# Fitting a nanobody to a cupin domain

How does a binder grip a surface that is greasy in one place and charged right next door? That was the problem posed by this site on a cupin type-2 domain-containing protein. Its strands presented hydrophobic side chains among polar ones, while nearby loops and a helix offered tyrosines and arginines.

The target sequence: MKTKKENRDLNCNFFSDQRGEIYINKFKGIEFNVIFTKAGGYRAGDYHPTEQYSIILKGKIKLTLRQKNKDVSKQYGPNKLIIIPPNTPHLYKFITDTVIVEWLAGHYRAQYYEPYRKIINNQLEN

The starting nanobody: QVQLQESGGGLVQAGGSLRLSCAASGNIFSIQPYGWYRQAPGKEREFVAAISSDGYPDYADSVKGRFTISRDNAKNTVYLQMNSLKPEDTAVYYCASFQFDYWGQGTQVTVSS

A model of the two together, with the target as the first chain:
């Protein structure tokens, strides 16, 4: 009997800045991100044409969505599937050091939402 | 450090074409959705086009059928082919890396009537 063990190919690209790290992964055609963010950080400030899925592995966030011309915020902890609807601007505020796994239903495309982008840009400039 | 460098802007007559380039430094290019934005004097910056890491595009309604976004991973470059240019396309065009929150410095496009 032939030993059947294939090498597994893991493609992982890495980015870091003052907020933490993003590991961008592709495994068997699925793109997903593992995102490490220090407490106080902001991320996203954008929207996508498809659903976005996020799971917090560790930590706590405040997620703000722009819905019907209003900001709606909720806090999220670990072990919940967060679903952001298509074309919904969103902003993460990281309350604690946080690890998120995140992916989209479809191709990863984005557009900025400038009011939320201003918050992120101000943080990165300081 | 990530850097985005736009080029290819200039002066062109209405109905003409231009091709903008955005060169990204490092090996992060293949992992990012990129986009083009534009800003005319006295106006807010507006979305033009976006492209996913695997090459799937989106366009603003105002440019659909006239503009084509593409990417060349071997050259770490994103392109915007602009055809059938109109005076209202006059703006500074910015390249953006969405996941990493970087912008280029912009390249001026001027379309004369």
């Amino acid at each position: 009997m032939k030993t059947k063990k294939e090498n597994r190919d893991l493609n992982c690209n890495f980015f870091s800045d003052q907020r933490g790290e993003i590991y961008i992964n592709k495994f068997k055609g699925i793109e997903f991100n593992v995102i490490f963010t220090k407490a106080g950080g902001y991320r996203a400030g954008d929207y996508h044409p498809t659903e976005q899925y996020s799971i917090i592995l560790k930590g706590k966030i405040k997620l703000t969505l722009r819905q019907k011309n209003k900001d709606v915020s909720k806090q999220y902890g670990p072990n919940k599937l967060i679903i952001i609807p298509p074309n919904t601007p969103h902003l993460y505020k990281f309350i604690t050091d946080t690890v998120i796994v995140e992916w989209l239903a479809g191709h990863y495309r984005a557009q900025y939402y400038e009011p939320y982008r201003k918050i992120i840009n101000n943080q990165l400039e300081n | 450090q990530v850097q985005l460098q736009e080029s290819g802007g200039g002066l062109v007559q209405a109905g003409g074409s231009l091709r903008l380039s955005c060169a990204a430094s490092g090996n992060i290019f293949s992992i990012q959705p990129y986009g083009w934005y534009r800003q005319a004097p006295g106006k807010e910056r507006e979305f033009v086009a976006a492209i996913s890491s695997d090459g799937y595009p989106d366009y603003a309604d105002s440019v659909k059928g006239r503009f084509t976004i593409s990417r060349d991973n071997a050259k770490n470059t994103v392109y915007l082919q602009m055809n059938s240019l109109k005076p209202e396309d006059t703006a500074v065009y910015y390249c953006a890396s969405f996941q990493f929150d970087y912008w280029g410095q912009g390249t001026q496009v001027t379309v004369s009537s």

All structures and binding outcomes here were computed, not measured in the lab. Residues are numbered sequentially along each chain, without an antibody numbering scheme. Each variant was compared with its parent sequence, the best design up to that point.

## Serine in place of Asp54

We begin in the binder's CDR2 loop, where Asp54 hydrogen-bonded to target His107. The predicted outcome of serine for engagement of the target was a loss, so the parent sequence stayed. The variant could not be placed reliably on the target. Perhaps the shorter, neutral side chain served the histidine less well, but no dependable contacts supported that idea.

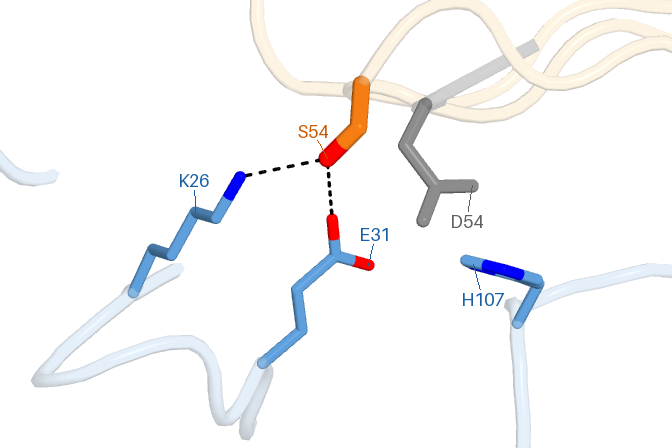
Serine in place of Asp54, with the old side chain gray, the new one orange, and target Lys26, Glu31 and His107 blue. These views use one predicted model apiece and draw its polar contacts as dashes; the discussion ignores those that don't recur across predictions.

## Isoleucine in place of Phe100

In CDR3, Phe100 lay against target Phe15, Ile22 and Ile24. The computed effect of isoleucine was strongly favorable, and this variant became the parent sequence. Ile100 touched only Phe15. Binder Ile28 picked up target Asn13, while binder Asp58 stopped packing against target Arg109. The contacts did not explain so large a gain, though a smaller hydrophobe may have let the loop settle more comfortably.

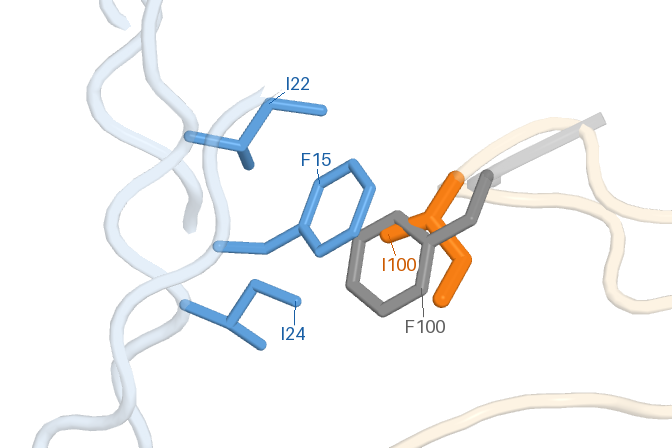
Isoleucine in place of Phe100, near target Phe15, Ile22 and Ile24.

## Glutamine in place of Tyr56

Tyr56, in CDR2, rested against target His107 and Arg109. With glutamine, the binder was predicted to rank far below the parent sequence, and tyrosine stayed. Gln56 found no lasting partner, although binder Gln99 gained a hydrogen bond to target Asn33. An aromatic face probably suited the flat histidine and arginine groups better than a flexible amide did.

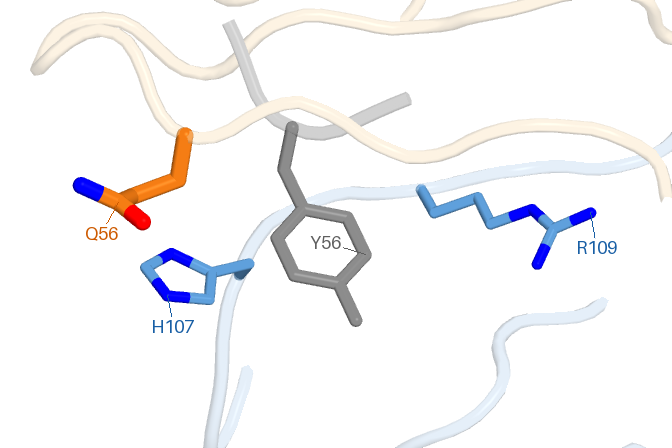
Glutamine in place of Tyr56, with target His107 and Arg109.

## Tryptophan in place of Ile31

Over in CDR1, Ile31 touched target Asn13 and Ile24. Benchmarked against the parent sequence, the tryptophan variant ranked higher for predicted binding and was carried forward. Trp31 kept those partners and added Asn11, Cys12 and Lys26, while binder Ile28 shifted from Asn13 to Ile24. The broad indole apparently covered surface that isoleucine could not reach.

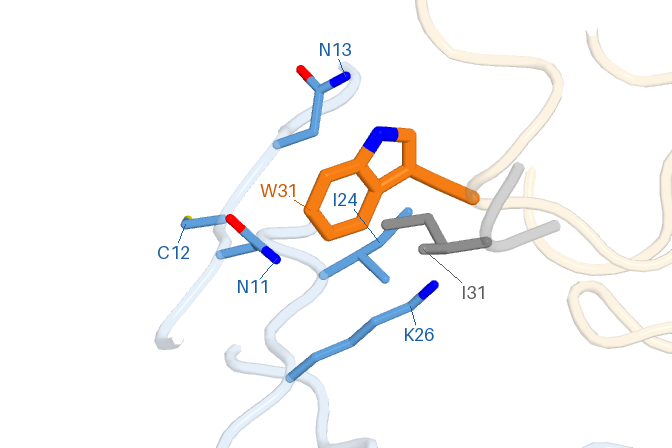
Tryptophan in place of Ile31, among target Asn11, Cys12, Asn13, Ile24 and Lys26.

## Tyrosine in place of Phe98

Phe98, in CDR3, packed against target Ala110 and Tyr112, with a hydrogen bond from its backbone to Tyr112. Tyrosine made essentially no difference to modelled engagement, and the parent sequence stood. Tyr98 kept the packing, reached Gln111 and hydrogen-bonded to the backbone of Ala110. But the bond to Tyr112 disappeared, as did binder Asp54's packing on target His107, so gains and losses may have cancelled.

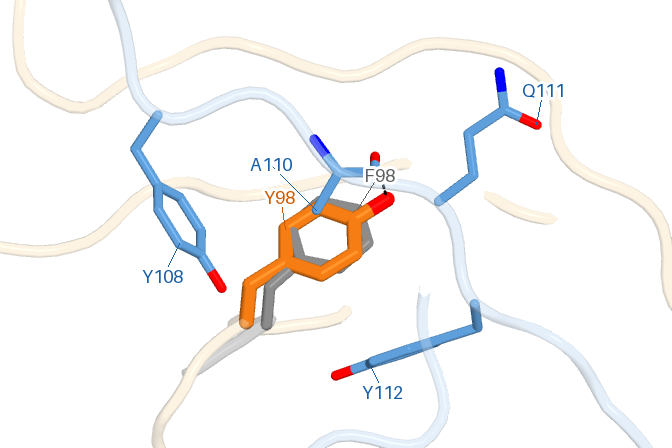
Tyrosine in place of Phe98, beside target Ala110, Gln111 and Tyr112.

## Glutamate in place of Trp31

Trp31 spanned target Asn11, Cys12, Asn13, Ile24 and Lys26. The predicted effect of glutamate was strongly unfavorable, so tryptophan remained. Glu31 touched only Ile24, which binder Ile28 no longer contacted. No salt bridge formed with Lys26, suggesting that coverage mattered more here than an opposite charge.

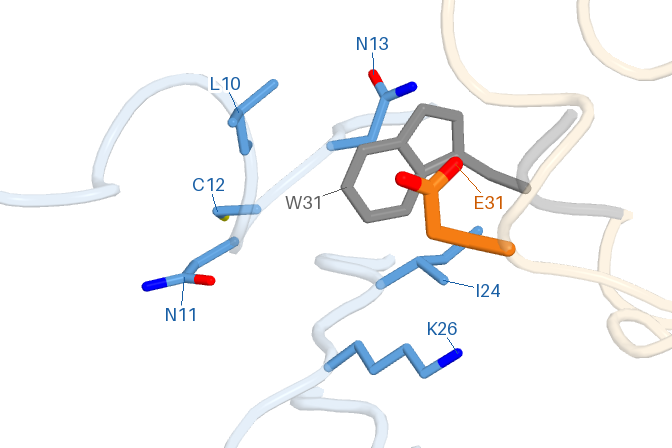
Glutamate in place of Trp31, with target Asn11, Cys12, Asn13, Ile24 and Lys26.

## Proline in place of Gln99

Gln99, in CDR3, leaned on target Tyr108. With proline, the binder likely ranked below the parent sequence, and the mutation was dropped. Pro99 met Phe15 instead and made a backbone hydrogen bond to Tyr112. Binder Gln32 and Asp101 gained packing, but Ile28 and Asp54 lost some, and Asp58 lost its salt bridge to target Arg109. Proline's rigid backbone may have disturbed the fit well beyond its own position.

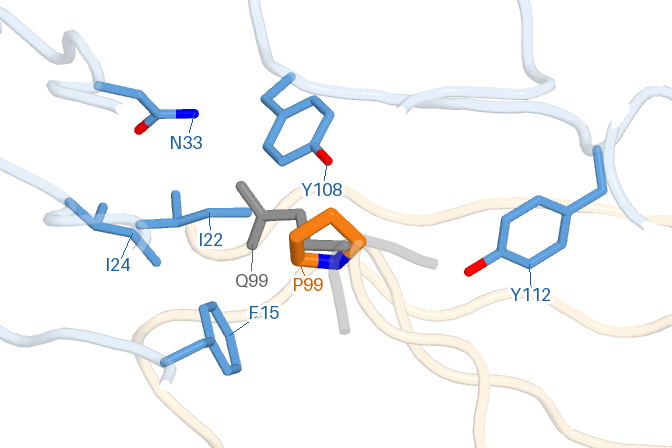
Proline in place of Gln99, near target Phe15, Tyr108 and Tyr112.

## Tyrosine in place of Phe98 and proline in place of Gln99

These CDR3 neighbors contacted target Ala110 and Tyr112, and Tyr108, respectively. Against the parent sequence, the double variant ranked far lower for predicted binding and was set aside. Pro99 touched Ile22 and Tyr108, while Tyr98 packed on Ala110 and Tyr112 without hydrogen-bonding to either. Binder Asp54 lost its packing on target His107. Since tyrosine alone had been neutral, proline may have kept the ring from its bonding position.

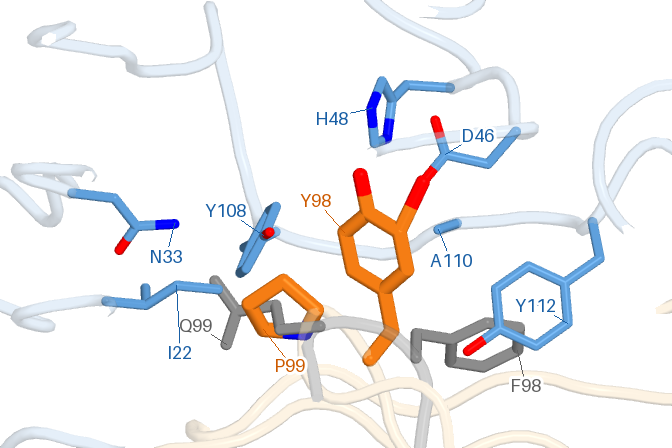
Tyrosine in place of Phe98 and proline in place of Gln99, with target Ile22, Tyr108, Ala110 and Tyr112.

## Leucine in place of Ile28

Ile28, in CDR1, now sat against target Phe15 and Ile24. The computed outcome of leucine for engagement was no appreciable change, and the parent sequence stayed. Leu28 kept Phe15 and exchanged Ile24 for Asn13, while binder Asp54 lost its packing on target His107. This looked like an even trade between similar hydrophobes.

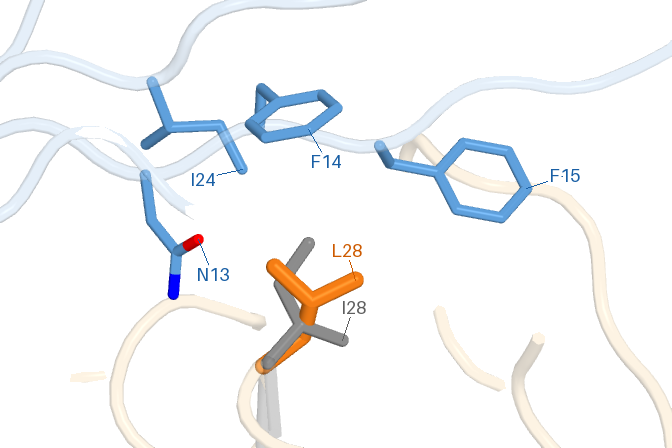
Leucine in place of Ile28, near target Asn13, Phe15 and Ile24.

## Asparagine in place of Ser30

Ser30, also in CDR1, only grazed target Lys26. The predicted effect of asparagine was about nil, so serine was kept. Asn30 hydrogen-bonded to Lys26 through its backbone, an interaction that presumably needed no particular side chain.

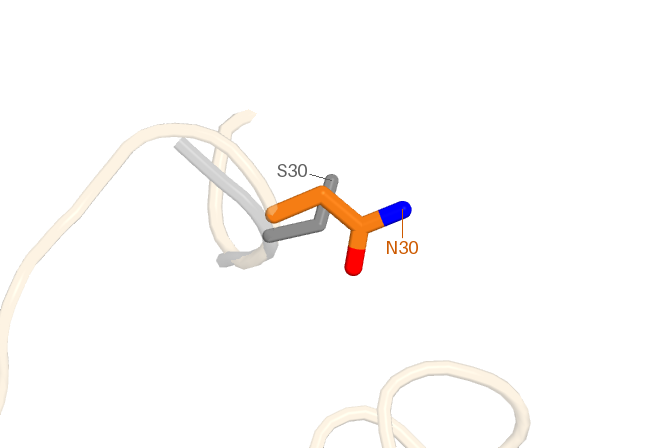
Asparagine in place of Ser30, with no target residue close enough to be drawn.

## Threonine in place of Ser53 and arginine in place of Phe98

Ser53, in CDR2, brushed target Lys26 and Glu31, while Phe98 engaged Ala110 and Tyr112. With both mutations, the binder was expected to rank far below the parent sequence, and neither was kept. Thr53 remained marginal. Arg98 hydrogen-bonded to the Ala110 backbone and kept the backbone bond to Tyr112, but no longer packed on that tyrosine. Binder Gln99 gained a bond to target Asn33, and binder Asp54 lost its packing on His107. Losing the aromatic ring could have hurt, but neither mutation was tested alone.

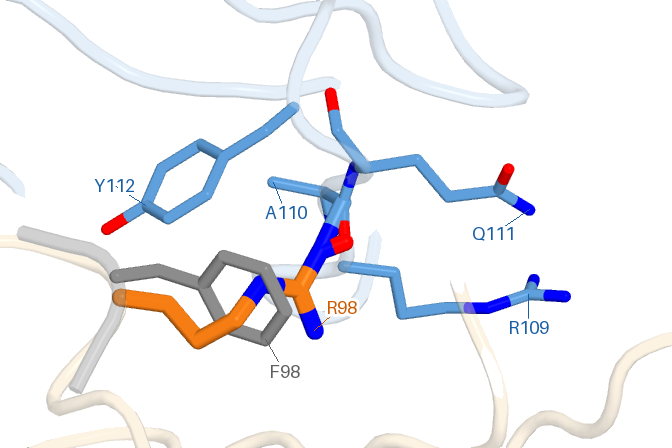
Arginine in place of Phe98, beside target Arg109, Ala110, Gln111 and Tyr112.

## Leucine in place of Ile28 and tyrosine in place of Phe98

Ile28 contacted target Phe15 and Ile24, and Phe98 contacted Ala110 and Tyr112. Benchmarked against the parent sequence, this variant ranked higher for predicted binding and took its place. Leu28 touched Asn13 and Phe15, and Tyr98 packed along Ala110, Gln111 and Tyr112 while hydrogen-bonding to the Ala110 backbone. Binder Asp54 again lost its packing on target His107. These contacts matched those of the neutral single variants, so they did not explain the gain. Small benefits may have added up.

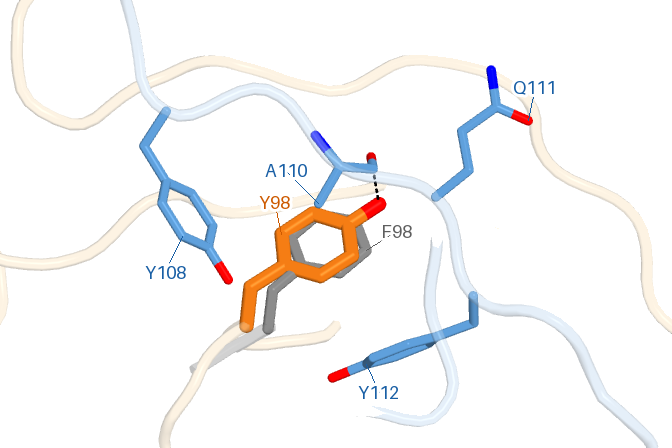
Tyrosine in place of Phe98, with target Tyr108, Ala110, Gln111 and Tyr112.

## Arginine in place of Asp101

Asp101, in CDR3, formed salt bridges with target Arg19 and Arg117. The predicted outcome of arginine for engagement was a large loss, and aspartate stayed. Arg101 lay against Leu124 instead. Binder Ala96 gained contact with target Tyr112, but binder Asp58 lost its bridge to Arg109. Reversing the charge probably turned attraction into repulsion.

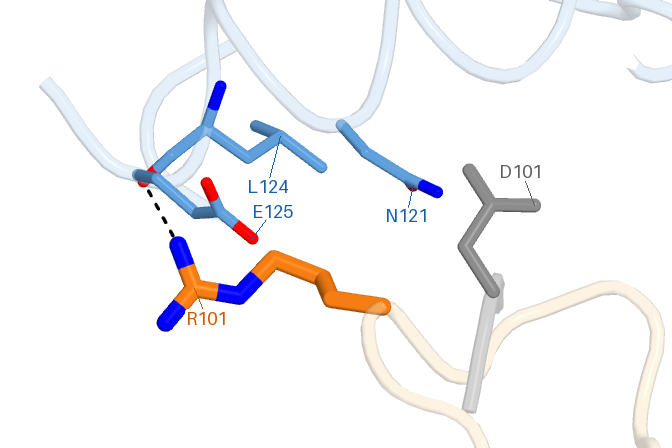
Arginine in place of Asp101, with the old binder laid onto the new pose, near target Asn121, Leu124 and Glu125.

## Arginine in place of Trp31

In this parent sequence, Trp31 reached target Leu10 as well as its earlier partners. The modelled effect of arginine was strongly unfavorable, and the variant was discarded. Arg31 touched only Asn13 and Ile24. Binder Asp54 regained packing on target His107, but binder Ser53 lost a hydrogen bond to Lys26. Length was apparently no substitute for a broad ring.

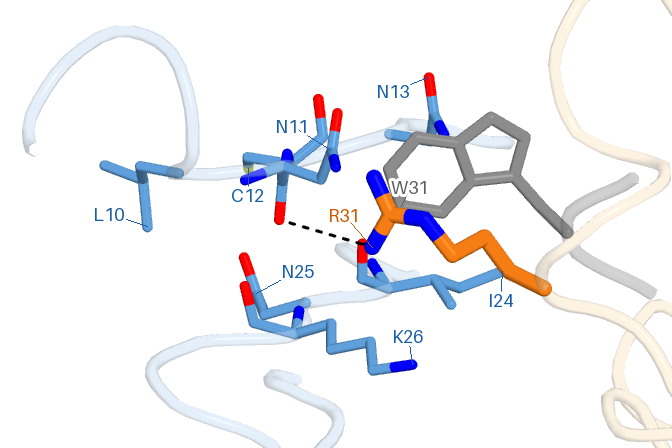
Arginine in place of Trp31, with target Leu10, Asn13, Ile24 and Lys26.

## Asparagine in place of Trp31

Again the residue replaced was the tryptophan covering target Leu10 through Asn13, Ile24 and Lys26. With asparagine, the binder likely ranked far below the parent sequence, so Trp31 remained. Asn31 only skimmed target Asn13, Ile24 and Glu31. Binder Ser53 switched its hydrogen bond from Lys26 to Glu31, and binder Asp54 and Gln99 gained interactions, but these seemingly could not replace the lost coverage.

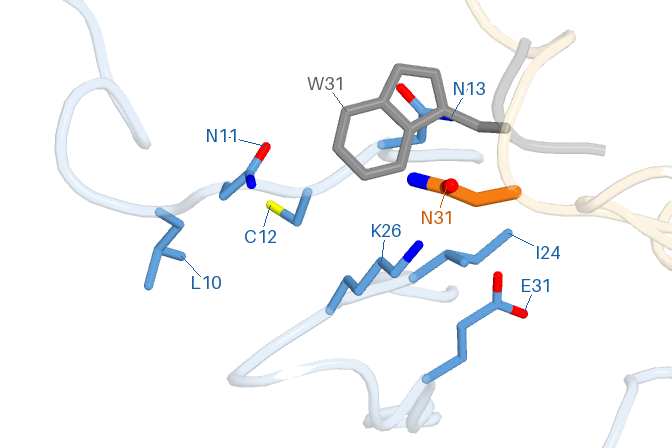
Asparagine in place of Trp31, near target Asn13, Ile24, Lys26 and Glu31.

## Tryptophan in place of Asp58

Asp58, in CDR2, formed a salt bridge with target Arg109. Against the parent sequence, the tryptophan variant ranked about equally for predicted binding and was not adopted. Trp58 packed along Tyr108, Arg109 and Ala110 and hydrogen-bonded to the Ala110 backbone. These contacts plausibly made up for the missing charge pair.

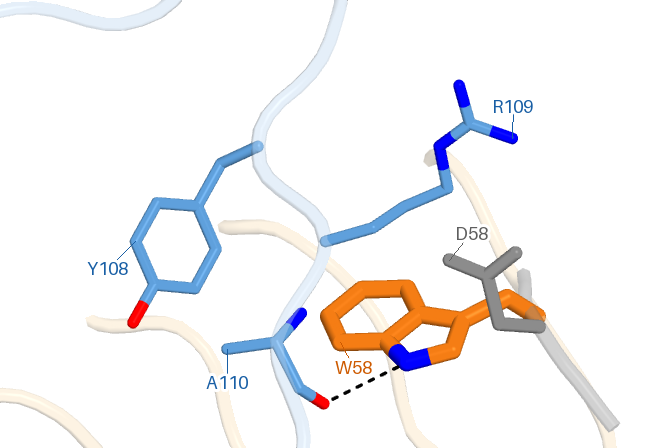
Tryptophan in place of Asp58, beside target Tyr108, Arg109 and Ala110.

## What this target wants from a binder

The best design carried Leu28, Trp31, Tyr98 and Ile100. Its predicted binding ranked far above that of the starting nanobody, and its interface was modelled with confidence.

Its sequence: QVQLQESGGGLVQAGGSLRLSCAASGNLFSWQPYGWYRQAPGKEREFVAAISSDGYPDYADSVKGRFTISRDNAKNTVYLQMNSLKPEDTAVYYCASYQIDYWGQGTQVTVSS

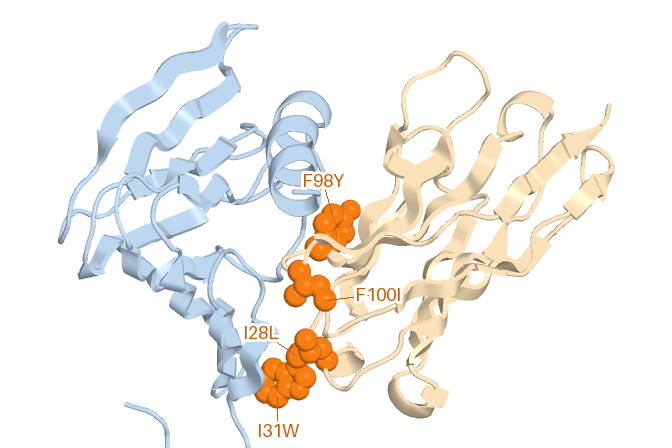
The final complex, with the target pale blue, the binder pale orange and the side chains that differ from the start as orange spheres.

On the target's strands, the predictions favored a broad aromatic at binder position 31 and isoleucine over phenylalanine at 100, against target Phe15. Along the target loop from His107 to Tyr112, they favored aromatics at binder positions 56 and 98, with Tyr98 helping only alongside Leu28. Binder Tyr37, Phe47 and Trp103 also lined this loop, though they were never varied.

The predictions also favored keeping binder Asp101 opposite target Arg19 and Arg117 and, less certainly, binder Asp54 beside His107. Position 58 accepted aspartate or tryptophan, and position 30 serine or asparagine. What they advised against was a charged or small polar residue at 31, glutamine at 56, proline at 99, a positive charge at 101, and the combination of Thr53 with Arg98.